The target was a LexA family protein from Enterobacteriaceae.

Target sequence: RREVSALTDARKTLAYDFFRILRAPHEYVVRNRPSTFFVRAAGLSMINAGINDGAILVVDRSLTARHGSIVVALVDGEFTVKILHTYPELLLMPSNPAYKPIRVNPESLEIWGVVTFALNQFSHVHAR

Starting binder sequence: QNIRVFEDPELGLYQIIAYNDRDGDELTIYIPYDDGDDDDEDSEENREGRERMREIVERVLRRLR

Here is the predicted structure of the unmutated complex.
Amino acid sequence: RREVSALTDARKTLAYDFFRILRAPHEYVVRNRPSTFFVRAAGLSMINAGINDGAILVVDRSLTARHGSIVVALVDGEFTVKILHTYPELLLMPSNPAYKPIRVNPESLEIWGVVTFALNQFSHVHAR
Amino acid sequence: QNIRVFEDPELGLYQIIAYNDRDGDELTIYIPYDDGDDDDEDSEENREGRERMREIVERVLRRLR
């Protein structure tokens, strides 16, 4: 059974702000609506790829991930955003030298989509 | 549990909140869905896209069991 009743007003506020922020450039960054979803990434592991703490990522499930793609992936039961390396070995690479690469068993890697855009917020836009 | 899933029918979204123990990053994944109430997007490709999104969420829910 799903945990559908646990959603709160805070979740609605975050989703509402997310769509308000992206509304104007929507057609530029959303290239394929049925395959597109969004991810808010909190953390620093991809900072050198231009993905700041709290960035909104535009993710496309229809794209084939290749070596060098930034992907949203599920590996060993955990979601992550990393750079896919397919050679010389299969790795999920952070873009921050303070973090270690993740060695991946191909059978435990599930790529949810390829990140096409990162939207960084530099000013607060969530004031009520 | 490092993964929690919520549904918001008013916004038409699934929301997956996932914390990663390995790097301390937290992802909030927003997955839009449409229960067939949008006439402008009532194509077979759009229906298939919605079903694929729902299947993804169902797989996450099964893993939490």

Nothing was measured experimentally: all structures and binding effects are computational predictions.

The first trial combined the binder swaps Y14H and R63Y. Y14 had no lasting target contact, while helix residue R63 lay against target L74 and formed a salt bridge with target E110. The pair was predicted to be strongly deleterious, and the starting design remained the incumbent. No reliable binding pose emerged, leaving the cause unresolved.

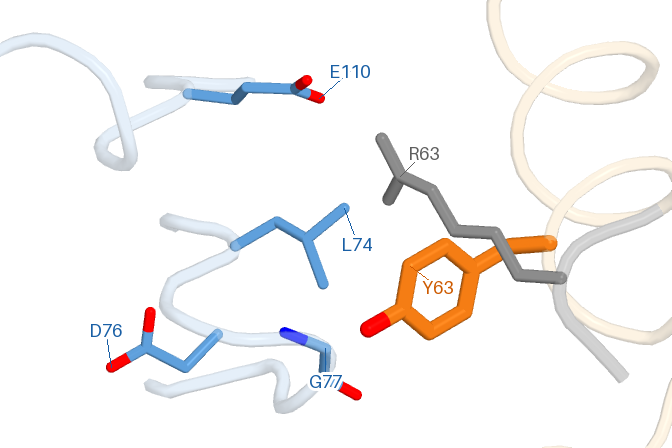
R63Y with target L74, D76, G77 and E110; the old side chain is gray, the new one orange and target residues blue. Each close-up shows one of several predicted models, with close polar atoms joined by dashes; the text counts only contacts that most of the models share.

Trial 2 introduced F6V and Q15L at strand positions without persistent target contacts. Predicted affinity was lower, and neither swap was kept. The new residues also made no contact, but the binder shifted, gaining contacts with target F19 and K82 while its I3, I16 and A18 left target F79 and W112. The swaps may have acted indirectly through the binder's sheet.

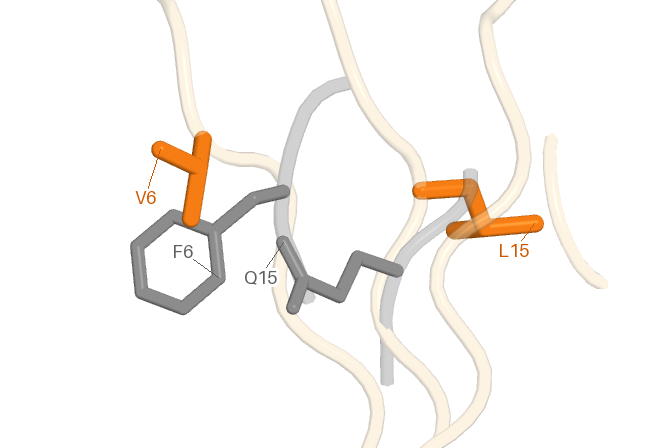
F6V and Q15L, with the old binder superimposed on the new pose.

In trial 3, E10I altered a loop residue with no stable contact, and G49F a helix residue that grazed target P34. The pair was predicted to be neutral and was dropped. F49 met target P34, S35 and R61 in a shifted pose, so added contact did not guarantee a gain.

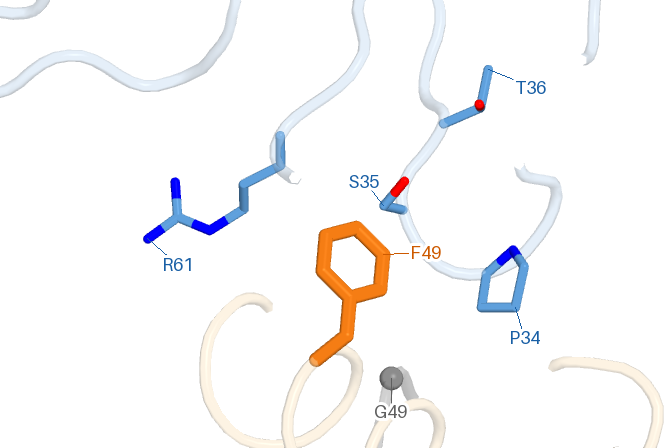
G49F beside target P34, S35, T36 and R61.

Trial 4 paired Q15S, at a noncontacting position, with D25E. On the binder's third strand, D25 touched target G43, hydrogen-bonded to L44 and S45, and formed a salt bridge with K82. Predicted affinity was essentially unchanged, and the incumbent stayed. E25 preserved these interactions and also reached the S45 backbone, suggesting that either acid fits.

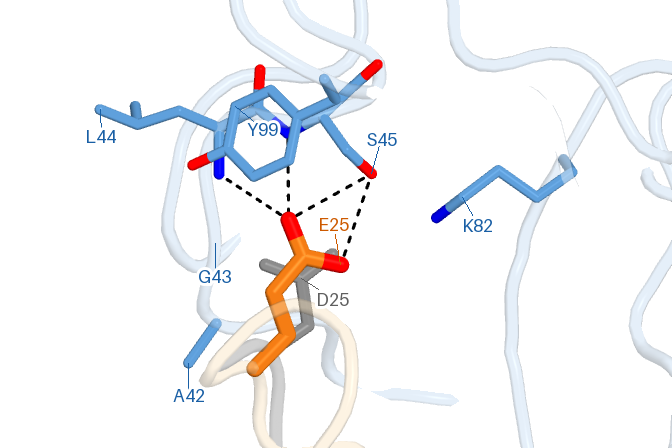
D25E with target G43, L44, S45 and K82.

L13V and R63K made up trial 5. L13 had no regular target contact, whereas R63 engaged target L74 and E110. The swaps were predicted to be neutral and were not retained. K63 lost both contacts, which suggested that this salt bridge was dispensable.

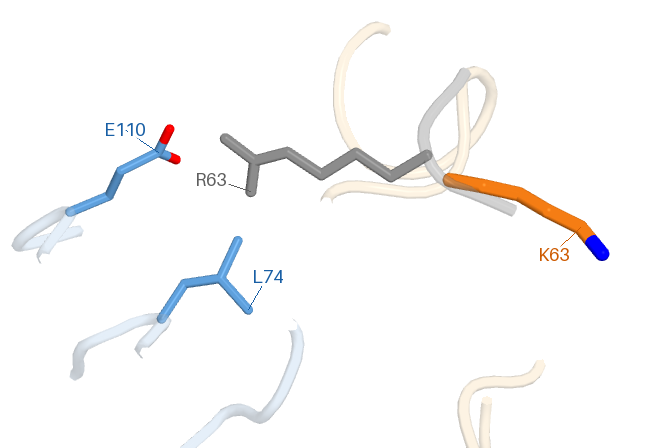
R63K near target L74 and E110.

Trial 6 made the single swap I56M, where the helix rested on target R61 and W112. The variant was predicted to bind more tightly and became the incumbent. M56 kept both partners, and binder R52 now lay against target R61. Flexible, unbranched methionine may have settled more easily between the tryptophan ring and the arginine's aliphatic stem.

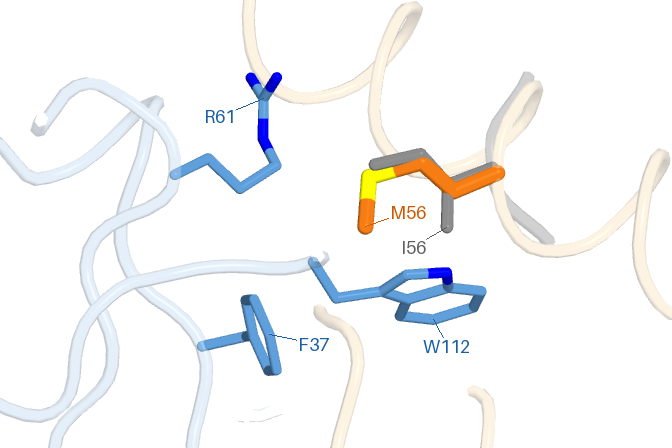
I56M with target F37, R61 and W112.

In trial 7, E26L changed a third-strand residue whose backbone hydrogen-bonded to that of target A42. The swap was predicted to weaken binding and was discarded. The backbone bond survived, but binder I3 and N20 lost their packing against target F79 and E78, respectively. The contacts did not reveal why.

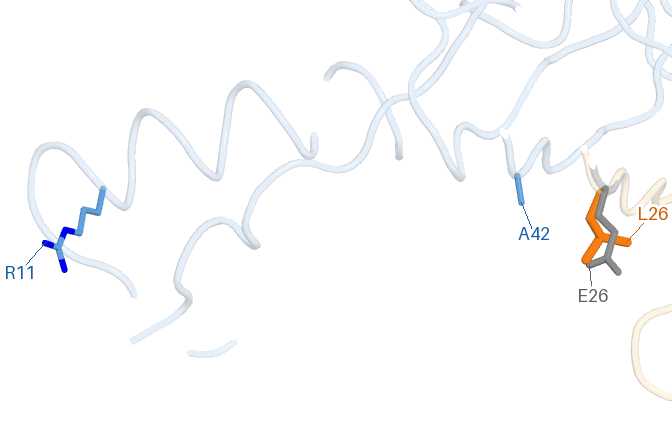
E26L near target R11 and A42.

Trial 8 tested L27K on the same strand, where leucine sat among target V39, A41, F79, T80 and V81. Predicted affinity was much lower, and L27 was kept. The variant could not be placed reliably on the target, probably because burying a charge in this largely nonpolar pocket is costly.

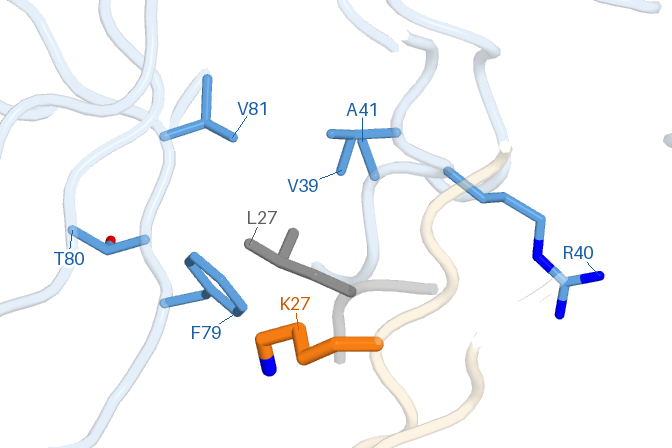
L27K with target V39, A41, F79, T80 and V81.

Trial 9 combined the helix swaps R50S and M53R. R50 had only brushed target P34, while M53 contacted target S35, T36 and F37. This variant was predicted to bind more weakly and was set aside. S50 made no stable contact, R53 hydrogen-bonded to the target's P34 backbone, and binder I31 and P32 lost target F37. Reduced packing and a positive charge near target R61 may both have contributed.

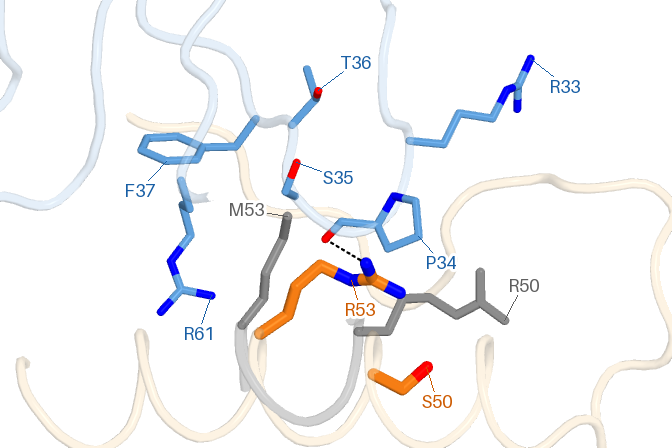
M53R and R50S beside target R33 through F37 and R61.

In trial 10, R59F replaced the helix arginine that formed a salt bridge with target E110. The swap was predicted to be deleterious, so R59 stayed. F59 lay against target L74 and E110, while binder I31 lost target F37 and binder R52 lost target R61. Aromatic packing apparently could not compensate for the charge pair.

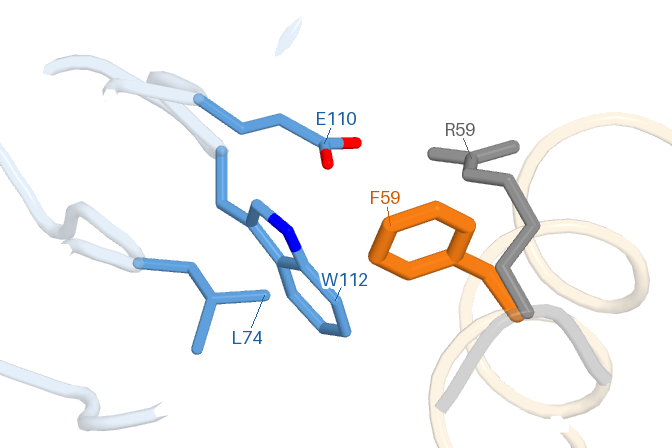
R59F with target L74, E110 and W112.

Trial 11 introduced R50Y and M53Q, replacing the arginine at the edge of target P34 and the methionine against target S35, T36 and F37. The pair was predicted to strengthen binding and was carried forward. Y50 covered target R33 and P34, Q53 touched and hydrogen-bonded to target R61, and binder D35 gained a salt bridge with target R33, although binder V60 lost target F79. Uncharged polar side chains plausibly suited this arginine-bearing surface, but neither swap was tested alone.

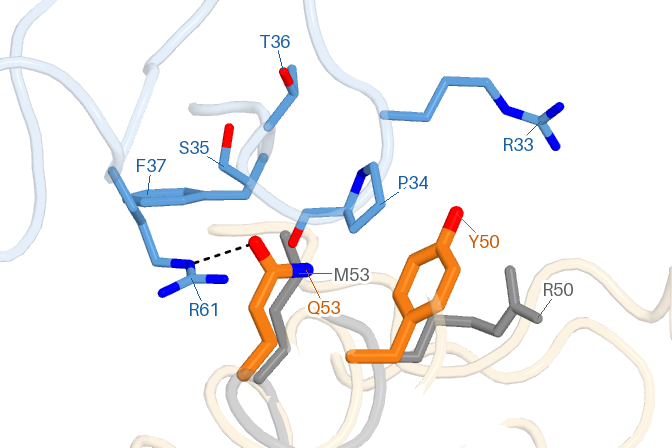
M53Q and R50Y beside target R33 through F37 and R61.

Trial 12 combined D25E with I29F. D25 engaged target G43, L44, S45 and K82, and I29, farther along the strand, contacted target F37, V39 and F79. Predicted affinity was higher, and both swaps entered the incumbent. E25 again added a bond to the target's S45 backbone. F29 kept the isoleucine's partners and reached target V72 and W112, while binder I31 left W112. Because D25E had been part of a neutral pair, fuller occupation of the hydrophobic patch by F29 was the likelier explanation, though it was not isolated.

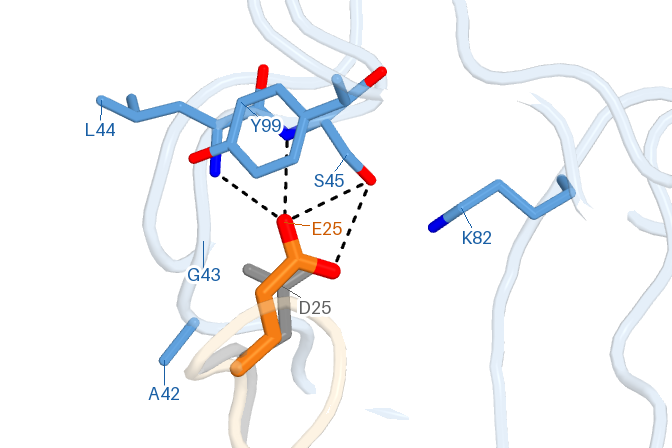
D25E with target G43, L44, S45 and K82, with the old binder superimposed on the new pose.

Trial 13 applied E25V to the glutamate bonded to target L44, S45 and K82. The swap was predicted to weaken binding and was not adopted. V25 retained only the contact with target G43. Valine's side chain can form neither hydrogen bonds nor salt bridges, which likely explained the loss.

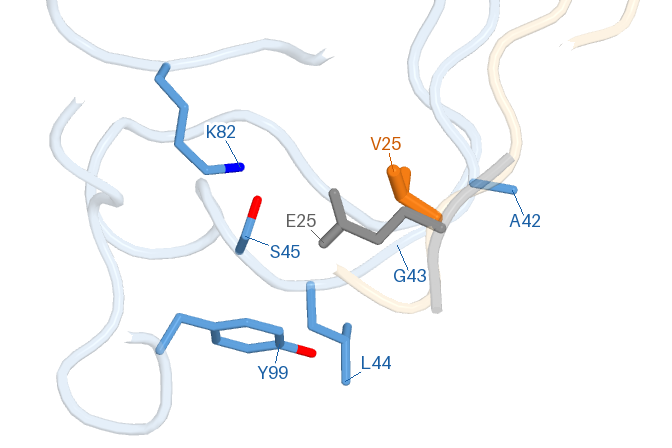
E25V with target G43, L44, S45 and K82.

Trial 14 paired E26L with L61R. E26 shared a backbone bond with target A42, and helix residue L61 touched target V4. Together they were predicted to be neutral, leaving the incumbent in place. L26 kept the bond, while binder R61 made no lasting contact. The earlier penalty for E26L may have depended on the surrounding sequence or been offset by L61R.

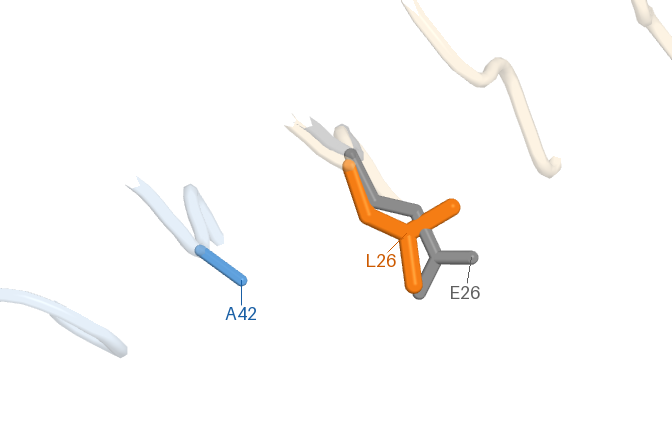
E26L beside target A42.

In trial 15, F6Y changed a residue that skimmed target V4, and G49Q one whose backbone hydrogen-bonded to target R61. Predicted affinity was about the same, and neither swap was kept. Y6 reached target S5, A6 and L7, and Q49 added contact with target P34 and a further bond to R61. Binder Y50 and Q53 lost interactions with target R33 and T36, respectively, possibly cancelling these gains.

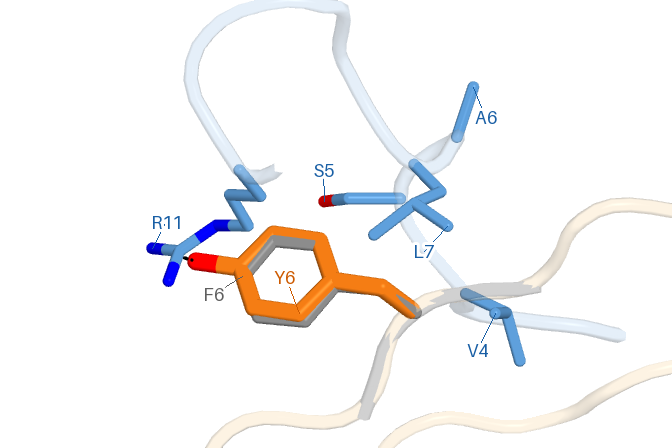
F6Y beside target V4, S5, A6, L7 and R11.

Trial 16 tested M56F, where methionine contacted target F37, R61 and W112. The variant was predicted to bind much more weakly, and M56 was retained. F56 kept target R61 and W112 but not F37, and binder G49 lost its bond to target R61. The rigid ring may have been too bulky for a site that accommodated isoleucine and methionine.

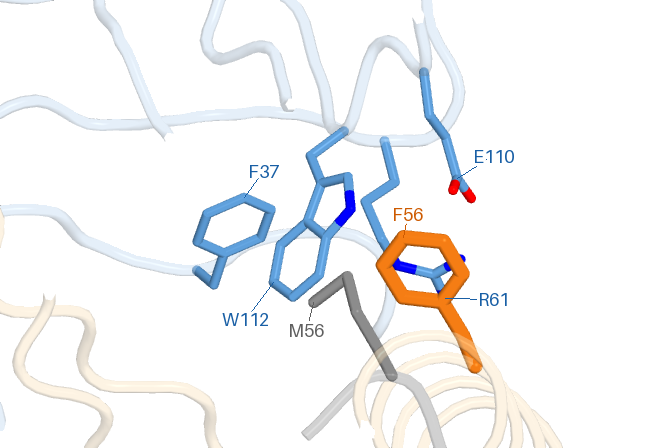
M56F with target F37, R61, E110 and W112.

The best design overall came from trial 12. It carried D25E, I29F, R50Y, M53Q and I56M, had a confidently modelled interface, and was predicted to bind much more tightly than the starting design.

Final binder sequence: QNIRVFEDPELGLYQIIAYNDRDGEELTFYIPYDDGDDDDEDSEENREGYERQREMVERVLRRLR

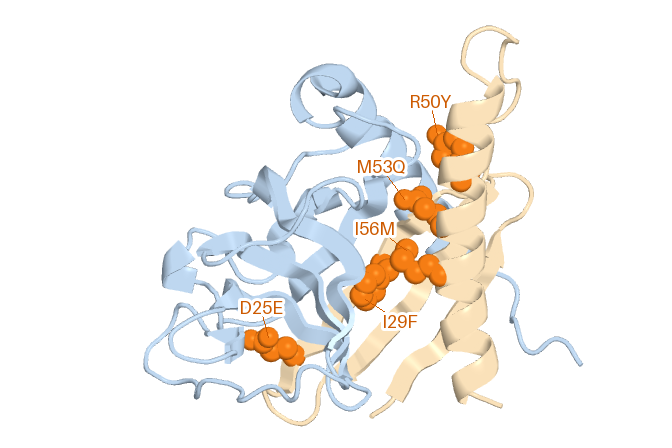
The final complex, with the target pale blue, the binder pale orange and side chains that differ from the start as orange spheres.

The predictions favored a binder strand whose positions 26, 28 and 30 paired through the backbone with target A42, R40 and F38. Its side chains carried the hydrophobic core of the interface: leucine at 27 in the pocket around target V39, F79 and V81, and probably phenylalanine at 29, spanning target F37 to W112. Position 25 favored an acid, aspartate or glutamate, for target L44, S45 and K82.

On the binder's helix, the predictions favored flexible methionine at 56 against target R61 and W112, arginine at 59 opposite target E110, and tyrosine at 50 together with glutamine at 53 near target R33, P34 and R61. They disfavored lysine at 27, valine at 25, phenylalanine at 56 or 59, and serine at 50 combined with arginine at 53. Extra contacts from positions 6 and 49 brought no predicted benefit, and swaps at noncontacting strand positions could not be assumed harmless.